Q: What surface of the target, a HicB family protein, does this nanobody cover? These are the sequences.

Target: MNTMTHKGYTARIEFDERDNIFVGRVLGLRVMISFHGETVAELHEAFAGAIEDFLSDCKEQGVKPEKPASGKLMLRVPPEVHGAALVAAQASGKSLNQWATEVIQRASRAY

Starting nanobody: EVQLVESGGGVVQPGGSLRLSCAASGFTFSDYSMYWYRQAAGIERELIASITSRGVTLYVDSVKGRFTISRDNSENTMYLQMNSLRAEDTGLYYCAALLRSSLYARRENIDYWGQGTLVTVSS

Modelled complex:
Amino acid sequence: MNTMTHKGYTARIEFDERDNIFVGRVLGLRVMISFHGETVAELHEAFAGAIEDFLSDCKEQGVKPEKPASGKLMLRVPPEVHGAALVAAQASGKSLNQWATEVIQRASRAY
Amino acid sequence: EVQLVESGGGVVQPGGSLRLSCAASGFTFSDYSMYWYRQAAGIERELIASITSRGVTLYVDSVKGRFTISRDNSENTMYLQMNSLRAEDTGLYYCAALLRSSLYARRENIDYWGQGTLVTVSS
């Protein structure tokens, strides 16, 4: 996984063969923010600039900037779903947390 | 004289696609951040997508994944590709420009506005 961080924000990085550039997409926000650069240095600058603009714009609007996700998640699921997840995790030789992480990751990428 | 001229609006059925264009003249296009705003009936125009002079893009939640903003500095033109259109996307679409690096440009800070192009999504 190719990622970049700035001020606690994370972006996913992909190479765009068509335009021969790197493209970044900021993760974990309701809005979608993308940036690009032809070199790693340019990409870092674009990312930093995008985040600084985002933070500055939120301040001007009097809105608290959306924070990156903490990595902590609490769910309420039906008991039968909880039980099935426990069995699946054990069958896979994984903790429930490990197993659930992989499932959530796959499902999240489907969108 | 500065001009922003939108085109490409029209009537489309839900699920359809449209591509809007904003042709700019009278200023150094590559120095400006560019914006698409949408105004539904009875509502103030609201930002839906932006693209800075360096190509940083922002999409609001209601359009992300469906709309794509782009610019061609050699043609002084900004575009909005709209896919999977919904009835809620109906409204006037305005092109806007600001000489500042800003993703969320407030309406009152915009330097130049276009006249708008109408998009109607109806079955």

A: It covers a strand and a neighbouring helix. With each chain numbered sequentially, the binder's CDR2 pairs with the target strand from Met32 to His36, while CDR3 lies against the helix carrying Asp53, Phe54, Asp57 and Glu60. All structures and outcomes here are computed predictions, not laboratory measurements.

Q: With the starting nanobody as the baseline, what does the swap p.Ser102Lys do?

A: It underperforms in silico. Ser102 in CDR3 hydrogen-bonds to target Asp57. Lysine might seem suited to that acid, yet the candidate has no reliable binding pose.

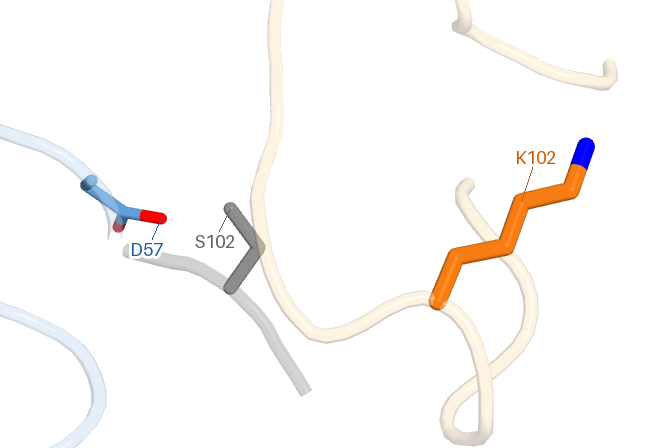
The swap p.Ser102Lys overlaid on the baseline pose, with the old side chain gray, the new one orange and target Asp57 blue. These views use one predicted model apiece and draw its polar contacts as dashes; some don't hold up in repeat predictions, and the text doesn't count them.

Q: How about p.Arg100Lys + p.Leu103Tyr?

A: This pair is predicted to impair binding severely. In the baseline's CDR3, Arg100 forms a salt bridge with target Glu60, and Leu103 nestles against target Ile33, Asp53 and Phe54. The candidate cannot be placed with confidence, perhaps because tyrosine is too bulky there.

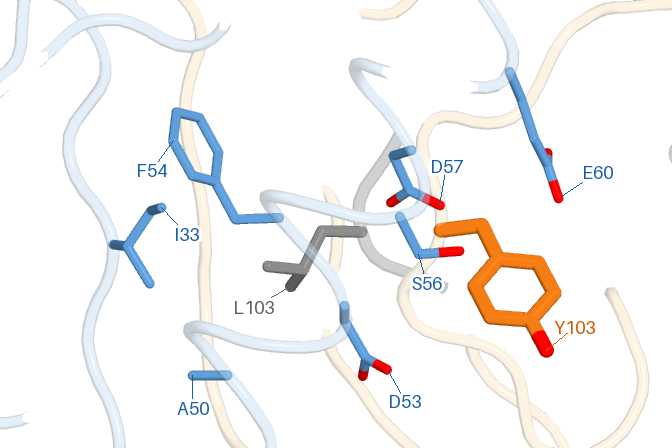
The swap p.Leu103Tyr on the baseline pose, near target Ile33, Asp53, Phe54 and Asp57.

Q: What comes of p.Tyr59Ile + p.Ser102Arg + p.Tyr104Leu?

A: It outperforms in silico and becomes the baseline. Arg102 replaces serine's hydrogen bond with salt bridges to target Asp57 and Glu60. Ile59 in CDR2 keeps tyrosine's contacts with target Met32, and Leu104 in CDR3 still rests on target Phe54 and Asp57, though binder Leu103 loses touch with Asp53. No swap can be credited individually.

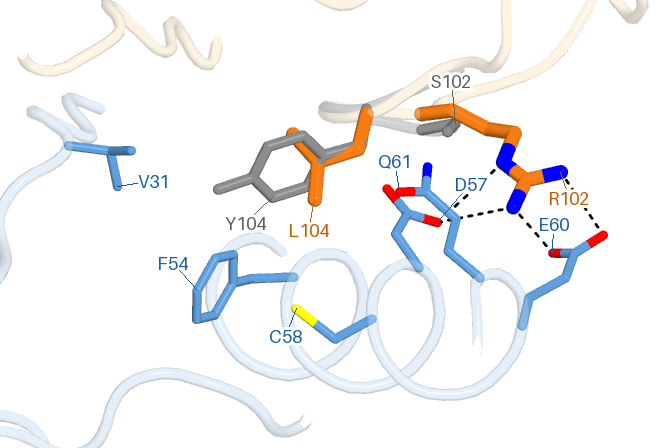
The swaps p.Tyr104Leu and p.Ser102Arg beside target Phe54, Asp57, Glu60 and Gln61.

Q: And p.Val56Thr + p.Ile59Tyr?

A: The candidate underperforms in silico. Both CDR2 positions keep their partners, target Ala50 for position 56 and target Met32 for position 59, so the contacts do not explain the decline.

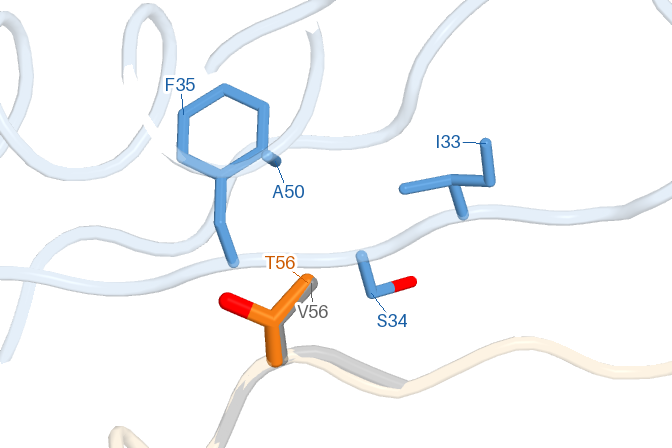
The swap p.Val56Thr with target Ile33, Ser34, Phe35 and Ala50.

Q: How does p.Ile59Thr + p.Arg102Gln fare?

A: It is predicted to improve binding, and both swaps carry forward. Thr59 gives up packing against target Met32 but keeps the backbone hydrogen bond. Gln102 trades the salt bridges for contact with target Asp57 and a hydrogen bond to Glu60. Binder Thr57 also gains a hydrogen bond to target Ser34.

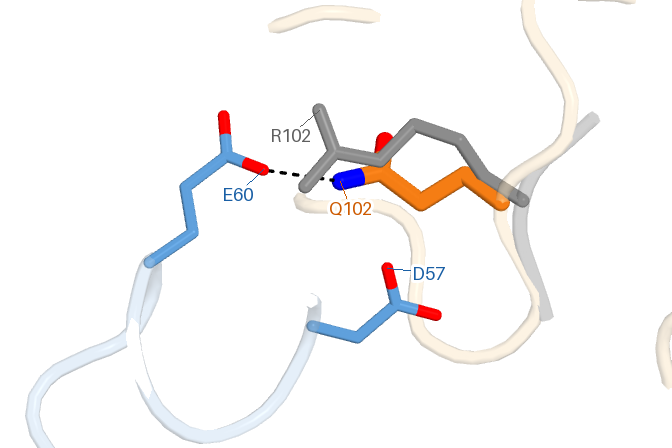
The swap p.Arg102Gln next to target Asp57 and Glu60.

Q: What about p.Arg100Glu + p.Leu103Lys + p.Arg106Tyr?

A: This candidate underperforms badly in silico, leaving no trustworthy pose. Glu100 would face a like charge in target Glu60, Lys103 would bring charge against target Phe54, and Tyr106 replaces a CDR3 arginine that touches target Gln61. Any of these could contribute.

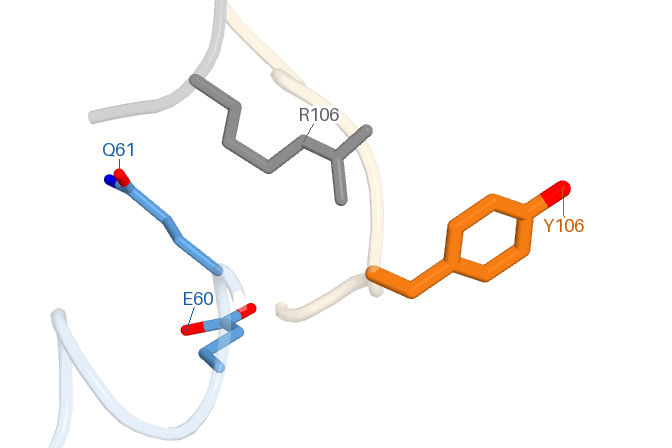
The swap p.Arg106Tyr on the baseline pose, by target Glu60 and Gln61.

Q: What happens with p.Gln102Ser?

A: Serine outperforms glutamine in silico and joins the baseline. It drops the hydrogen bond to target Glu60 and restores the one to Asp57. Binder Leu103 picks up contact with target Ile33, while binder Thr57 loses its extra bond to Ser34. A small side chain may let the loop settle better.

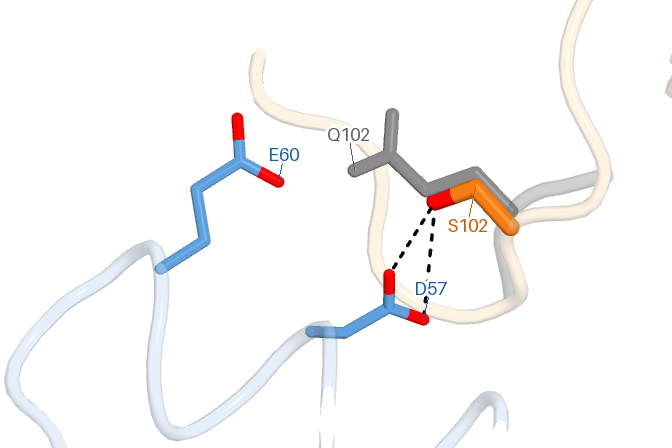
The swap p.Gln102Ser with target Asp57 and Glu60.

Q: And p.Thr59Pro + p.Arg100Lys + p.Leu104Arg?

A: Together they are predicted to impair binding greatly, and no dependable pose emerges. Proline lacks a backbone NH and could disrupt strand pairing at target Met32. Arg104 would put charge where leucine covers target Phe54, and Lys100 changes the partner of target Glu60.

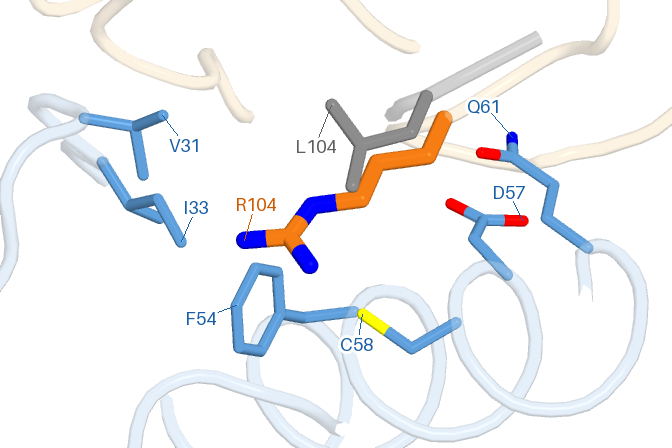
The swap p.Leu104Arg on the baseline pose, near target Phe54, Asp57 and Gln61.

Q: What does p.Arg106Leu do?

A: It performs about level in silico, so the baseline keeps arginine. Leucine preserves the contact with target Gln61 and also touches Glu60, suggesting that this position does not need a positive charge.

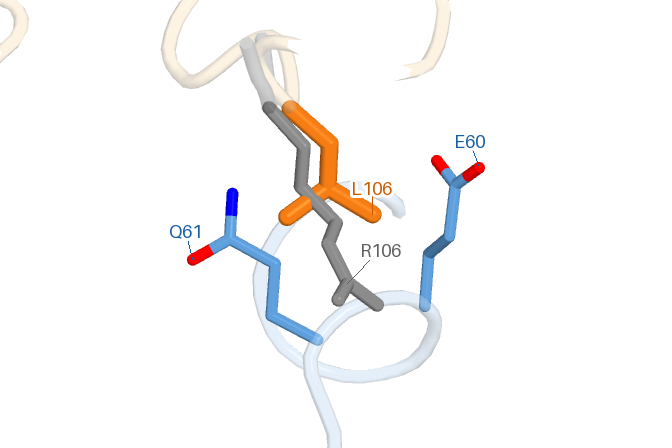
The swap p.Arg106Leu beside target Glu60 and Gln61.

Q: How about p.Thr57Ser + p.Leu58Glu + p.Ser101Asn?

A: It underperforms by a wide margin in silico, and its placement is uncertain. In the baseline, Thr57 pairs with the backbone of target Ser34, Leu58 lies on target Val31 and Ile33, and Ser101 hydrogen-bonds to target Asp53. Glutamate on that hydrophobic patch is one plausible cause.

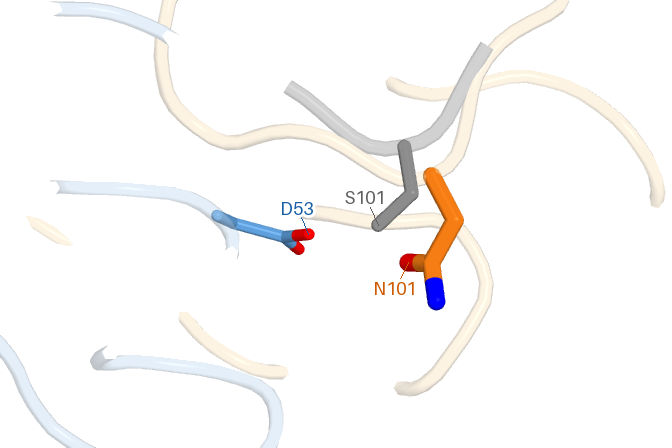
The swap p.Ser101Asn on the baseline pose, with target Asp53.

Q: What comes of p.Leu98Gly?

A: The swap is predicted to impair binding. Neither residue at this CDR3 position touches the target consistently, and binder Thr57 even gains a hydrogen bond to target Ser34. The contacts offer no explanation, though glycine may loosen the loop.

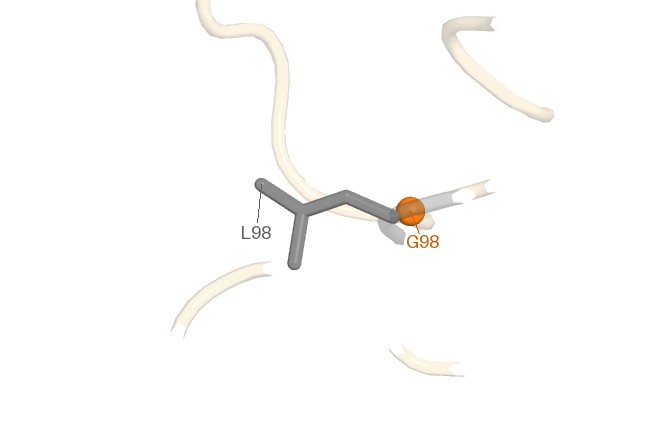
The swap p.Leu98Gly, with no target residue near enough to draw.

Q: And p.Arg54Asn + p.Ser102Lys + p.Leu104Gln?

A: In silico it underperforms heavily, with no convincing pose. Arg54 in CDR2 only grazes target His36, whereas Ser102 bonds to target Asp57 and Leu104 covers target Phe54. Lys102 is unfavorable alone in the starting design, and a polar Gln104 may add to the cost.

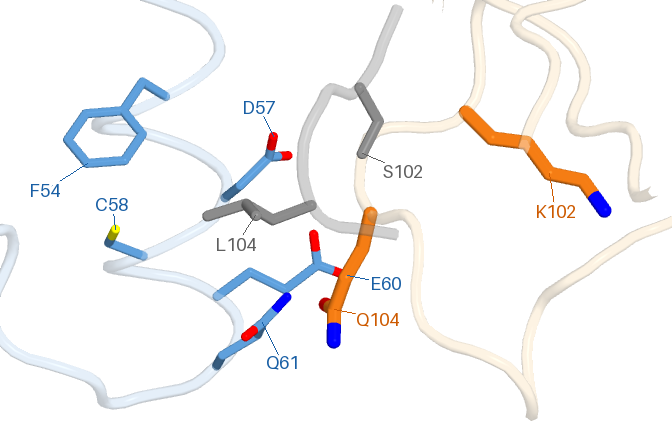
The swaps p.Leu104Gln and p.Ser102Lys on the baseline pose, near target Phe54, Asp57 and Glu60.

Q: How does p.Arg100Lys fare alone?

A: Predicted binding is essentially unchanged, and the baseline stands. Lysine keeps the salt bridge to target Glu60, which suggests that the accompanying swaps drive the losses in the earlier Lys100 candidates.

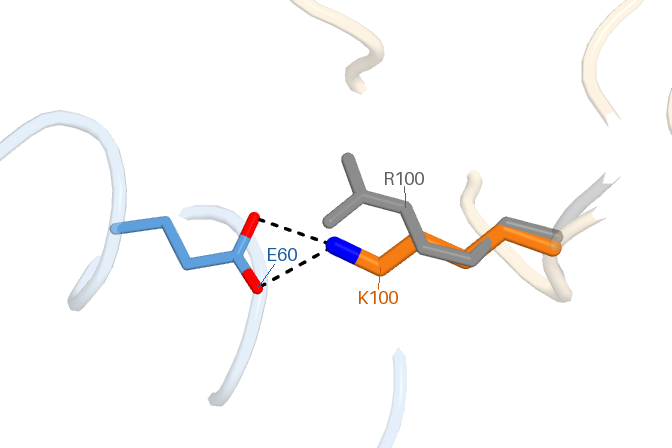
The swap p.Arg100Lys next to target Glu60.

Q: What about p.Val56Leu + p.Ser101Gln + p.Leu103Phe?

A: These are predicted to impair binding sharply. All keep their old contacts, while Leu56 adds target Phe35 and Phe103 adds target Ala50. However, binder Leu104 loses its packing against target Phe54 and its backbone bond to Gln61. The larger side chains may displace it, so added contacts need not mean a better fit.

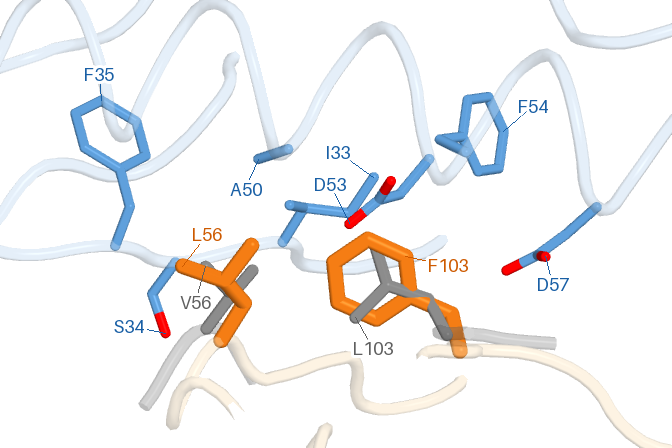
The swaps p.Leu103Phe and p.Val56Leu among target Ile33, Phe35, Ala50 and Phe54.

Q: What happens with p.Ser102Asn?

A: Asparagine underperforms serine in silico. It keeps the hydrogen bond to target Asp57 and also presses against that residue. Binder Thr57 gains a bond to target Ser34, but binder Leu103 loses target Ile33. As with glutamine, extra bulk may shift the neighbouring leucine.

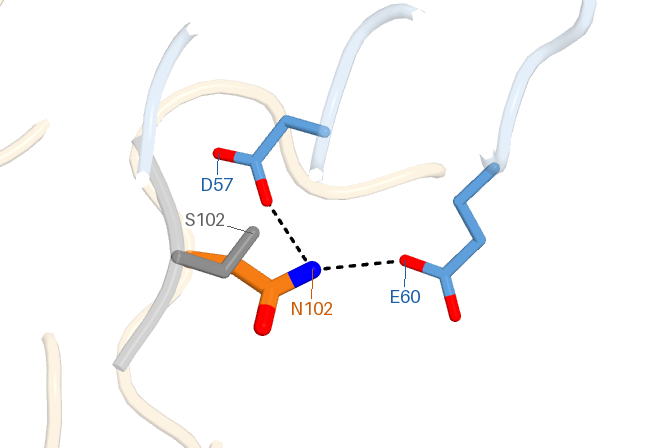
The swap p.Ser102Asn beside target Asp57 and Glu60.

Q: And p.Leu58Trp + p.Arg100His?

A: The pair is predicted to impair binding severely and yields no reliable pose. Tryptophan may be too large for leucine's place on target Val31 and Ile33, and histidine, mostly neutral, is a poor salt-bridge partner for target Glu60.

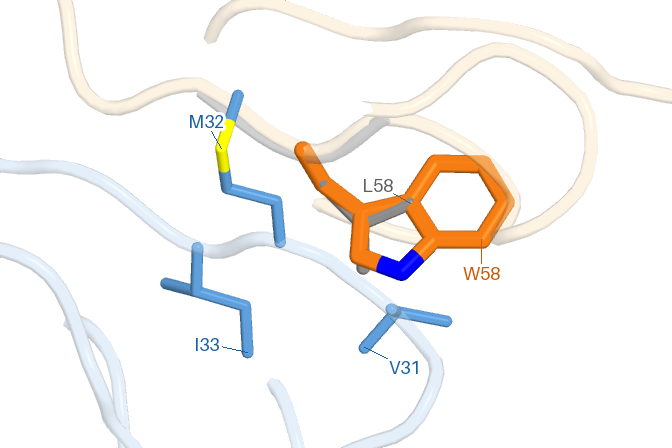
The swap p.Leu58Trp on the baseline pose, by target Val31, Met32 and Ile33.

Q: What does p.Thr57Asn + p.Thr59Ile + p.Asn109Arg do?

A: It underperforms greatly in silico, with the pose unresolved. The baseline's threonines pair with target Ser34 and Met32, and Asn109 in CDR3 hydrogen-bonds to target Glu60. Since Ile59 is tolerated in an earlier baseline, the other swaps are likelier causes.

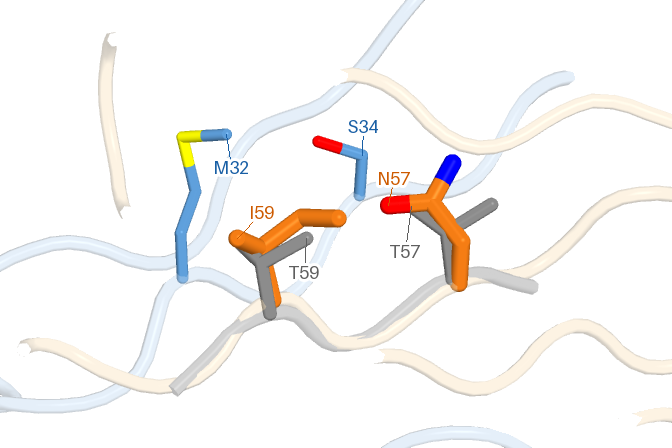
The swaps p.Thr57Asn and p.Thr59Ile on the baseline pose, with target Met32 and Ser34.

Q: How about p.Thr57His + p.Leu104Tyr + p.Arg106His?

A: This is predicted to impair binding markedly, by a wide margin, and no pose is trustworthy. The replaced residues meet target Ser34, Phe54 and Gln61, respectively. Tyr104 fits in the starting design and position 106 accepts leucine, so losing strand-favoring Thr57 may matter, though no candidate isolates it.

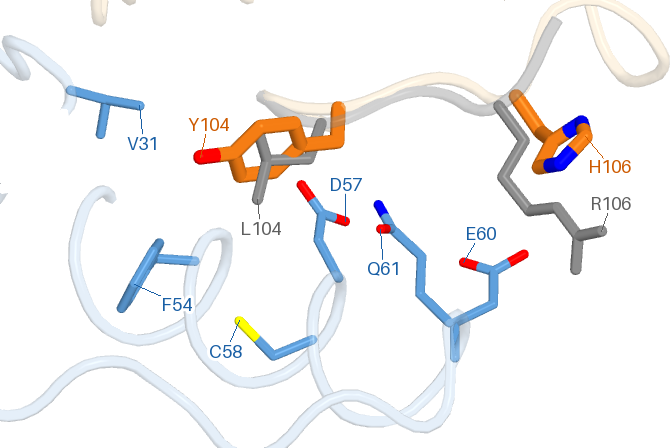
The swaps p.Leu104Tyr and p.Arg106His near target Phe54, Asp57, Glu60 and Gln61.

Q: Which design ranks highest overall?

A: The baseline set by p.Gln102Ser, which far outperforms the start in silico and has a confidently predicted interface. Position 102 is back at serine, so the net change is p.Tyr59Thr + p.Tyr104Leu.

Its sequence: EVQLVESGGGVVQPGGSLRLSCAASGFTFSDYSMYWYRQAAGIERELIASITSRGVTLTVDSVKGRFTISRDNSENTMYLQMNSLRAEDTGLYYCAALLRSSLLARRENIDYWGQGTLVTVSS

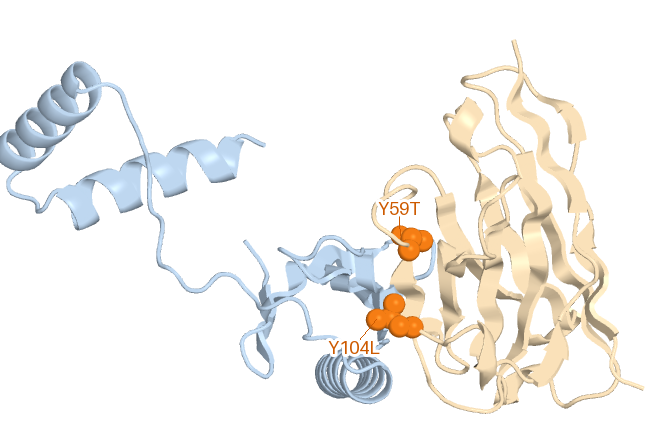
The final complex, with the target pale blue, the binder pale orange and side chains that differ from the start as orange spheres.

Q: What does this target want from a binder?

A: Along the strand, the predictions favor backbone pairing from binder Thr57 and Thr59 to target Ser34 and Met32, with modest hydrophobic side chains at 56 and 58 covering target Ala50, Val31 and Ile33. Framework Asp61 and Lys64 engage target Arg30, though no swap tests them.

Along the helix, they favor leucines at binder 103 and 104 against target Phe54, serines at 101 and 102 bonding to target Asp53 and Asp57, and arginine or lysine at 100 opposite target Glu60. Binder position 106 takes arginine or leucine about equally.

Single swaps argue against lysine, asparagine or glutamine at 102 and glycine at 98. Combined swaps suggest, less firmly, avoiding charge at 58, 103 and 104, aromatic bulk at 58 and 103, proline at 59, replacement of Thr57, and loss of the positive charge at 100.